Substitutions in a minibinder against the amidohydrolase PncC

Target, nicotinamide-nucleotide amidohydrolase PncC from the Terrabacteria group (possibly one domain of the protein): MIIQSLINTLIEKNLTIGSIESFTGGLFGSTLVNYPGVSATYKGTIVAYANDVKQRLLNVKREDIKKFSAVSSVVALELARHGQKALDVDFCIAFTGNAGPTATVSTGEVGDVYIALAYGKDEIVEHFKFKGDRQKVRNDAVAAAISIIARVLKNYE

Starting minibinder, 64 residues: QNNEKFDIEIPAEPEEKQRFLKENGIDADIVISLSYSKKESGWRLRLYLLVRDEDAEKAERLLQ

A model of the two together, with the target as the first chain:
């Protein structure tokens, strides 16, 4: 119900949306395509799971991955902005994080998630610490992203 | 059926609202984010009460 309302609002405002996904593996895009009418607003998803794919396809700076980690606000914002341009969409939501079950210094702690939204000339990035197993972290990240988009749409244009 | 969770913005008393939703058959997760907005040029803490998509409309009515 919330997702269908979000899709209808994007269509009504003549806005397009896409996503750049990592640990979510396409779950955001997969969730949206369950809803009728989505092709009028949703243009696609790039799943940039590995760091070198983030660099090659989304022009994430290698230096930023080294300095801040791929699981960071800096990299999340790069993914959103560059994804917005690559997909040619008005709204681009990007995910990076660690769904577990293990953590390293380079991957952050289990449940660390950054979600960034590039919209028009503006951007938001949010840092969450989700609990639970891999599937719960991935599901909660998608739910949080829907909430971020809905909040922005309330006051857009 | 989808088991995806969606937030309901609740500015105060999140544990009481979570309990009330639970009493009405709705599972909700309280999550907090550290949020940066370019438009506002600032950071804030945001609180989310995430529920399943199928529960979102009922949860909003119950919490009004």
């Amino acid at each position: 119900m919330i997702i269908q309302s979000l899709i209808n609002t994007l269509i009504e405002k003549n806005l397009t949306i896409g996503s750049i996904e990592s640990f979510t593996g396409g779950l955001f895009g997969s969730t949206l395509v369950n809803y009728p009418g989505v092709s009028a607003t949703y243009k696609g998803t790039i799943v940039a799971y590995a760091n070198d794919v983030k660099q090659r396809l989304l022009n994430v700076k290698r230096e930023d991955i080294k300095k801040f980690s791929a699981v960071s606000s800096v990299v999340a914002l790069e993914l959103a902005r560059h994804g917005q341009k690559a997909l040619d969409v008005d709204f681009c939501i990007a995910f990076t994080g660690n769904a577990g079950p293990t953590a390293t210094v380079s991957t952050g702690e289990v449940g660390d998630v950054y979600i960034a939204l590039a919209y028009g000339k503006d951007e938001i990035v949010e840092h969450f610490k989700f609990k639970g197993d891999r599937q719960k972290v991935r599901n909660d990240a998608v739910a949080a992203a829907i909430s971020i988009i809905a909040r922005v749409l309330k006051n857009y244009e | 059926q989808n088991n995806e969770k969606f937030d309901i913005e609740i500015p105060a008393e999140p544990e009481e609202k979570q309990r009330f939703l639970k009493e009405n058959g709705i599972d909700a997760d309280i999550v907090i984010s550290l949020s940066y907005s370019k438009k506002e040029s600032g950071w804030r803490l945001r609180l989310y009460l995430l529920v399943r998509d199928e529960d979102a409309e009922k949860a909003e009515r119950l919490l009004q």

The site comprises a target strand running from Asp122 to Phe130, a helix bearing Lys136, Asp140, Ala143, Ala144, Ser147 and Arg151, and the target's N-terminus. The binder's second strand pairs with the target strand through backbone hydrogen bonds, while its first and third strands reach the helix. All structures and binding outcomes here are computed predictions, and none has been measured experimentally.

Each variant is compared with the baseline, meaning the best design so far. Substituted positions always belong to the binder.

1. The predicted annotation for K38Y with Y48L is strongly affinity-reducing. In the baseline, loop residue Lys38 hydrogen-bonds to the backbone at target Lys121 and Glu123. Tyr48, on the third strand, hydrogen-bonds to target Glu126 and Arg151, which a leucine side chain cannot do. The variant cannot be placed reliably on the target, so its new contacts are unknown, and neither substitution can be blamed alone.

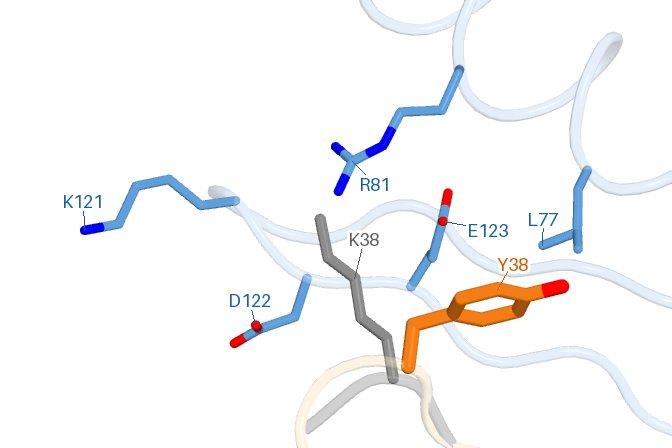
K38Y is shown near target Lys121, Asp122 and Glu123, with the old side chain gray, the new one orange and target residues blue. Each close-up shows one of several predicted models, with close polar atoms joined by dashes; the text follows the consensus of the predictions, so the two can differ.

2. With K5L, S33A and K39Q, the modelled complex stays about as stable as before. Leu5 removes a positive charge near target Lys136 and rests on target Ala143. However, Ala33 lacks the hydroxyl that bonded to target Glu126, and Gln39 only grazes target Asp122, against which Lys39 packed. Gains and losses may cancel, and the baseline is unchanged.

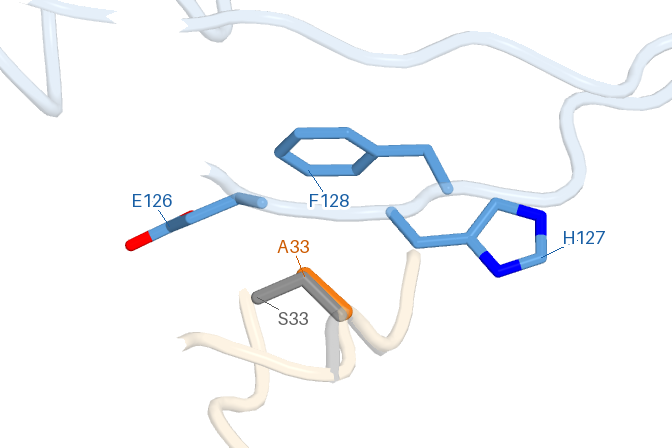
S33A is shown beside target Glu126, His127 and Phe128.

3. Per the model, L34I probably does little to alter affinity for the target. This second-strand position bonds to target His127 through its backbone, and isoleucine preserves that pairing, which plausibly explains the tolerance. The substitution is not carried forward.

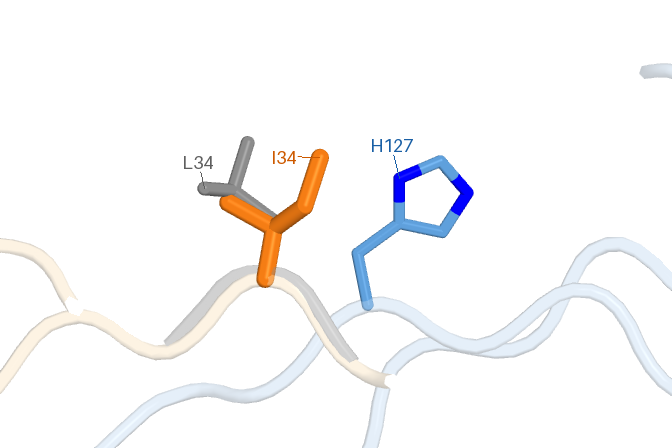
L34I is shown opposite target His127.

4. With E9Q and D29N, predicted binding stays roughly put. Gln9 gives up the contact of Glu9 with target Arg151. On the second strand, Asp29 forms a salt bridge with target Lys136 but lies near the like charge of target Asp140, whereas neutral Asn29 hydrogen-bonds to that aspartate. Losing an attraction along with a repulsion may be an even trade. The starting design remains the baseline.

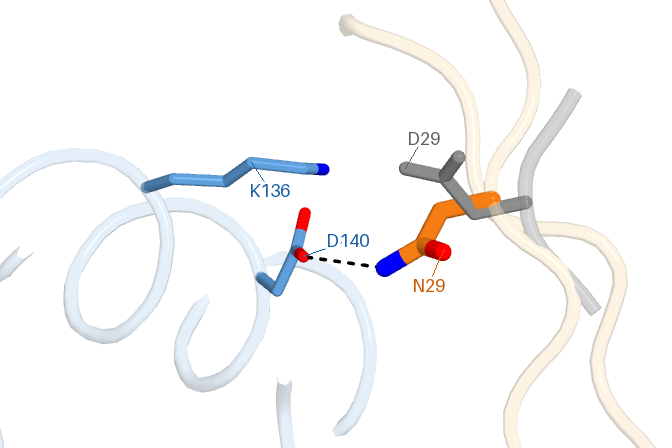
D29N is shown with target Lys136 and Asp140.

5. F6E with E60K is annotated as affinity-enhancing in the prediction. Phe6, on the first strand, lies against target Ile2, Ile3, Ala143 and Ile146, and Glu6 retains only the Ile2 contact. In the binder's second helix, Glu60 is at the fringe of the interface and Lys60 has no lasting partner. Elsewhere, binder Asp7 gains a hydrogen bond to the backbone of target Ala144, and binder Tyr36 settles against target Val125. The strands may seat better, although the contacts do not clearly explain a gain despite lost hydrophobic packing. Both substitutions enter the baseline.

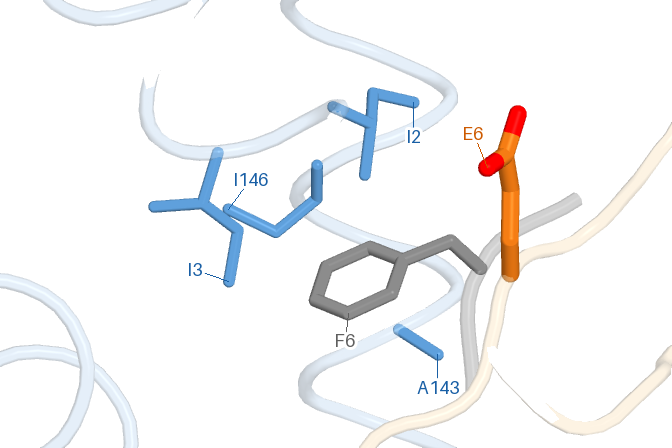
F6E is shown with target Ile2, Ile3, Ala143 and Ile146.

6. Owing to K38R, the modelled complex weakens. Arg38 keeps the backbone pairing with target Glu123 and adds a salt bridge to it, but loses the hydrogen bond to target Lys121 and approaches the positive charge of target Arg81. These costs appear to outweigh the new ion pair, and Lys38 is retained.

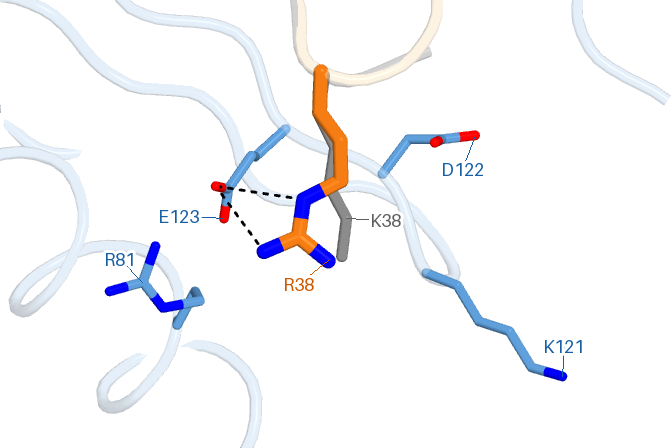
K38R is shown among target Arg81, Lys121, Asp122 and Glu123.

7. Per the model, combining E4G, S35H and R46W probably lowers affinity sharply. Gly4 loses the hydrogen bond that loop residue Glu4 now makes to target Tyr35. His35, like Ser35, bonds to target Glu126, and it also reaches target Ile124. On the third strand, Trp46 still lies against target Arg151 but cannot replace the salt bridge from Arg46 to target Glu126. Lost polar contacts and added bulk could both contribute, and the variant is discarded.

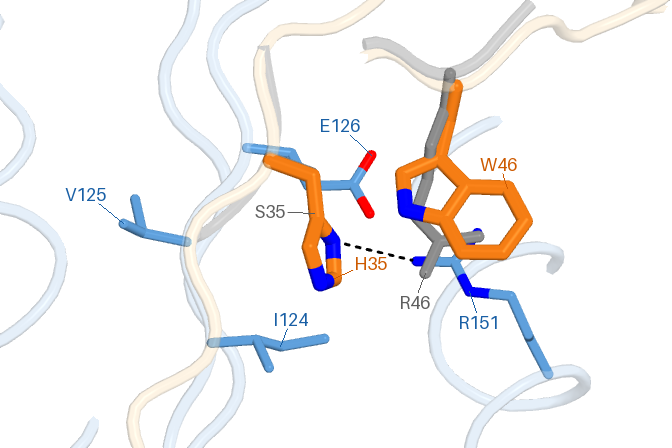
S35H and R46W are shown with target Ile124, Val125, Glu126 and Arg151.

8. With K39N and D53W, predicted binding goes down. The shorter Asn39 largely loses the packing of Lys39 against target Asp122. In the second helix, Trp53 rests on target Met1, which Asp53 only brushed. The added contact brings no net benefit, though the two effects cannot be separated. The baseline stands.

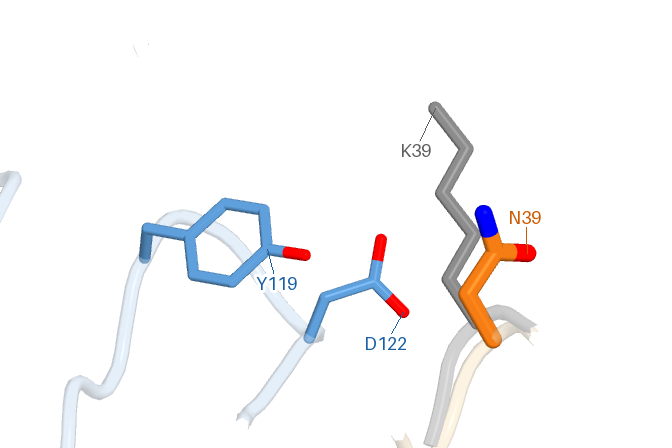
K39N is shown near target Tyr119 and Asp122.

9. The computed annotation for E6Y is affinity-reducing. Glu6 touches target Ile2, whereas Tyr6 finds no stable partner. The hydrogen bonds from binder Glu4 to target Tyr35 and from binder Asp7 to target Ala144 also disappear, despite added packing by the third strand. Together with variant 5, this suggests that an aromatic ring suits position 6 less well than glutamate, which is kept.

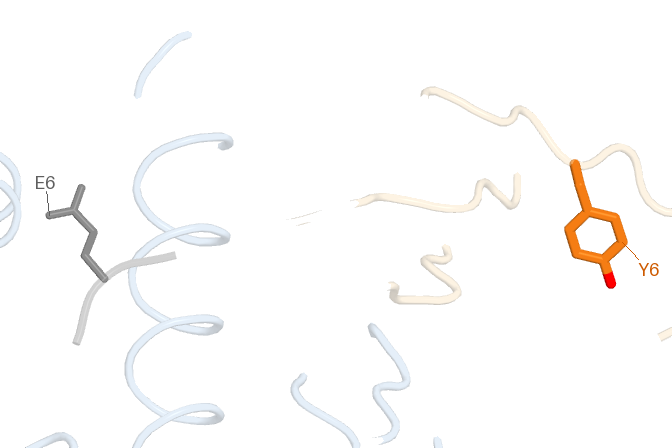
E6Y is shown with the old binder laid onto the new pose and no target residue close enough to draw.

10. Owing to E4D and S35K, the complex is expected to weaken greatly. In the baseline, Glu4 and Ser35 hydrogen-bond to target Tyr35 and Glu126, respectively. The variant has no dependable binding geometry to compare with these contacts. A long lysine might crowd the region around target Glu126 despite its complementary charge, but the shorter acid at position 4 could also matter. Neither is adopted.

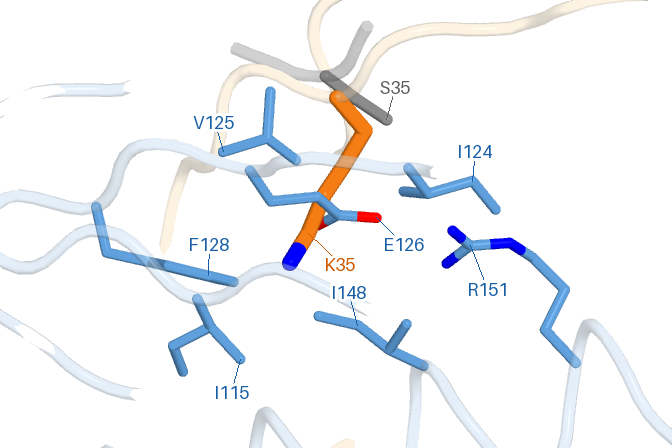
S35K is shown laid onto the earlier design's pose, near target Ile124, Glu126, Phe128 and Arg151.

11. Per the model, I32P, K38R and K39S together probably lower affinity by a wide margin. Position 32 hardly meets the target before or after, but proline lacks an amide hydrogen and may distort the pairing strand. Arg38, already unfavorable alone, again loses the bond to target Lys121. Ser39 exchanges packing against target Asp122 for a hydrogen bond. The baseline is unchanged.

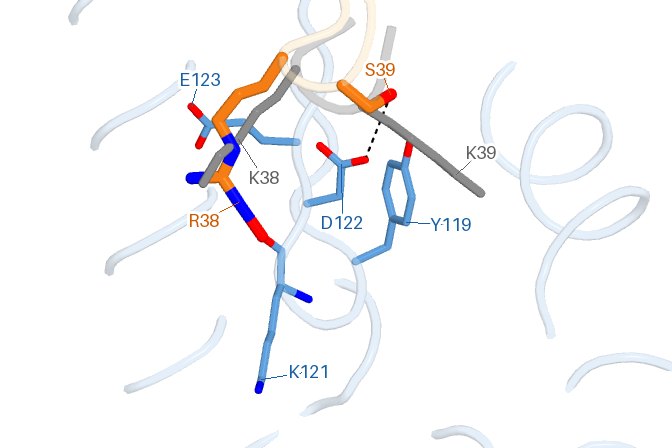
K38R and K39S are shown with target Tyr119, Lys121, Asp122 and Glu123.

12. With E4L, D29L and R46K, computed binding goes down steeply. Leu4 loses the bond to target Tyr35, Leu29 trades the salt bridge with target Lys136 for contact with target Phe130, and Lys46 holds neither target Glu126 nor Arg151. The binder also adopts a different pose, so these changes may reflect its overall movement as well as local chemistry. The variant is dropped.

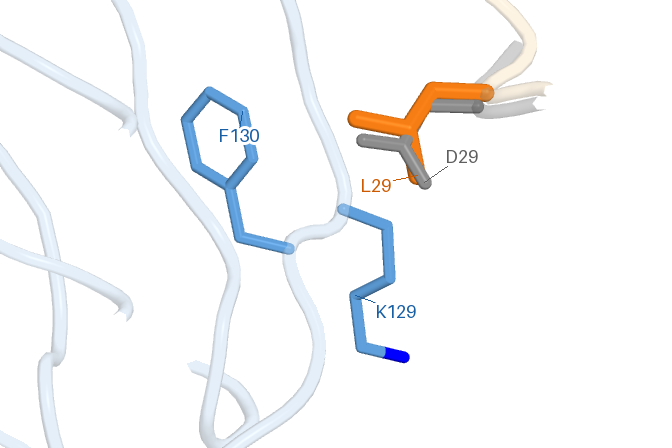
D29L is shown near target Lys129 and Phe130, with the old binder laid onto the new pose.

13. The predicted annotation for E4I, L34N and K39S is affinity-reducing. Ile4 cannot keep the hydrogen bond to target Tyr35, and Ser39 replaces packing against target Asp122 with a backbone hydrogen bond. Asn34 preserves the pairing with target His127, although asparagine generally favors strands less than leucine does. Any of the three could be responsible, and none is kept.

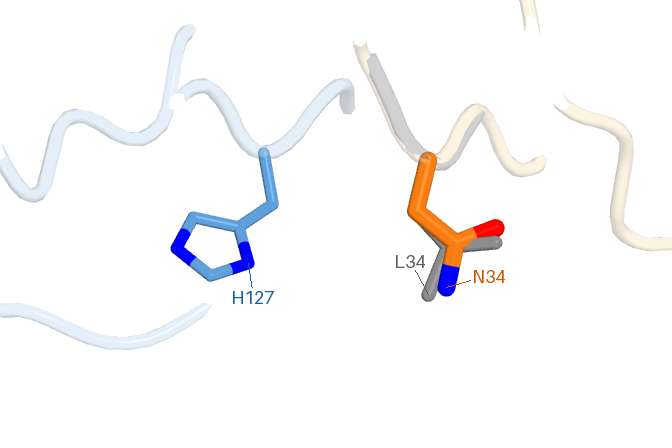
L34N is shown opposite target His127.

14. Owing to D29T and S35K, the modelled complex weakens severely. Thr29 removes the charge that paired with target Lys136, and Lys35 replaces the small hydroxyl-bearing residue beside target Glu126. No trustworthy placement emerges from which to read new contacts. The resemblance to variant 10 casts suspicion on S35K, although neither variant isolates it. The baseline stands.

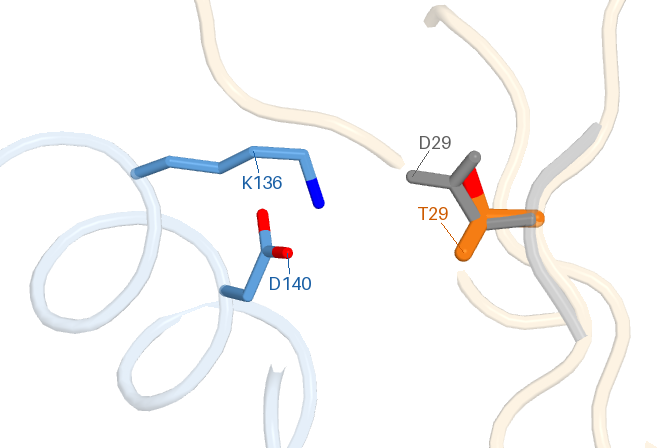
D29T is shown laid onto the earlier design's pose, beside target Lys136 and Asp140.

15. Per the model, D7F probably boosts affinity for the target. Asp7 hydrogen-bonds to the backbone of target Ala144, whereas Phe7 nestles among target Phe130, Ala143, Ala144 and Ser147. The small helix side chains appear to leave room for a ring to cover this mostly nonpolar patch. Binder Tyr48 also regains contact with target Phe128, while binder Ser35 loses its hydrogen bond to target Glu126. D7F joins the baseline.

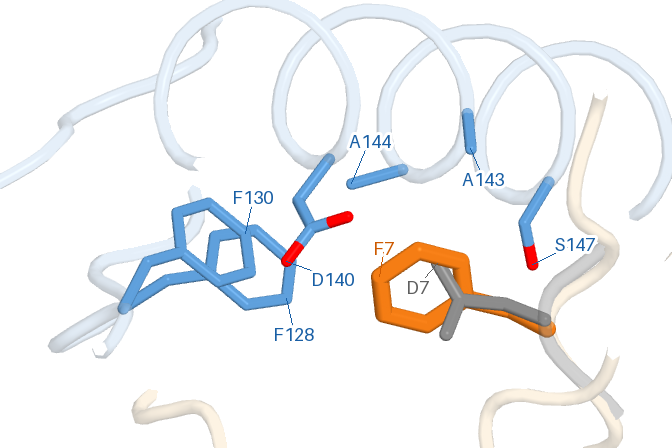
D7F is shown with target Phe130, Ala143, Ala144 and Ser147.

16. With L45Q, D53A and K58R, predicted binding goes up. Position 45 on the third strand and position 58 in the second helix have no persistent target contact before or after, and Ala53 loses the marginal approach of Asp53 to target Met1 and Ile2. Binder Lys5 no longer lies near target Lys136, which may ease repulsion, but direct contacts do not explain the gain. All three substitutions are carried forward.

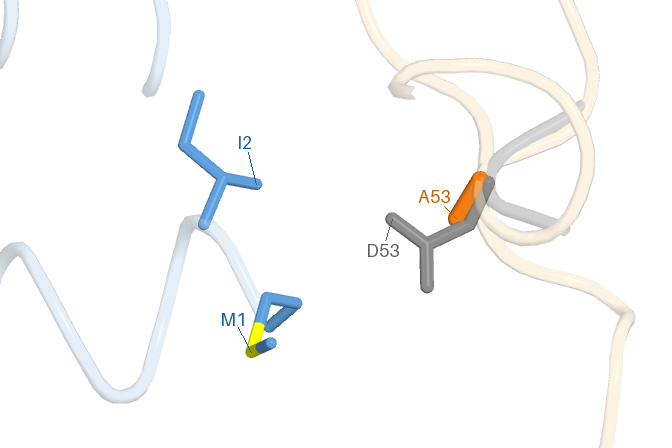
D53A is shown near target Met1 and Ile2.

The best design overall is variant 16, which carries F6E, D7F, L45Q, D53A, K58R and E60K. It is predicted to bind far better than the starting design, and its interface is modelled with confidence.

Final sequence: QNNEKEFIEIPAEPEEKQRFLKENGIDADIVISLSYSKKESGWRQRLYLLVRAEDAERAKRLLQ

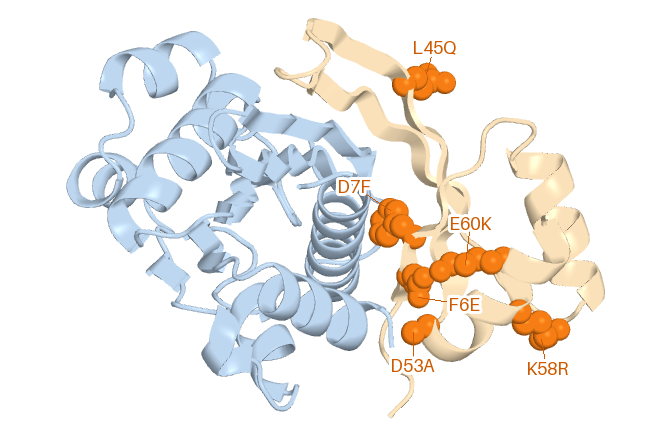
The whole final complex is shown with the target pale blue, the binder pale orange and the side chains that differ from the start as orange spheres.

The predictions favor a binder whose positions 34, 36 and 38 pair through the backbone with target His127, Val125 and Glu123. Leucine or isoleucine serves at 34, and lysine is preferred to arginine at 38. On the first strand, they favor phenylalanine at 7, between target Phe130 and the helix, and glutamate over an aromatic residue at 6. D7F is the only gain traced to a single substitution.

The favored design also keeps Val31 against target Phe128 and Phe130, small residues at 33 and 35 beside target Glu126, and Arg46 and Tyr48 against target Arg151. Its Glu4 bonds to target Tyr35, and its Asp29 pairs with target Lys136, though asparagine appears tolerable at 29. The predictions argue against bulky residues at 35, proline in the pairing strand, and removal of the polar contacts at 4, 29, 46 and 48, although each of these cautions rests on variants with several substitutions.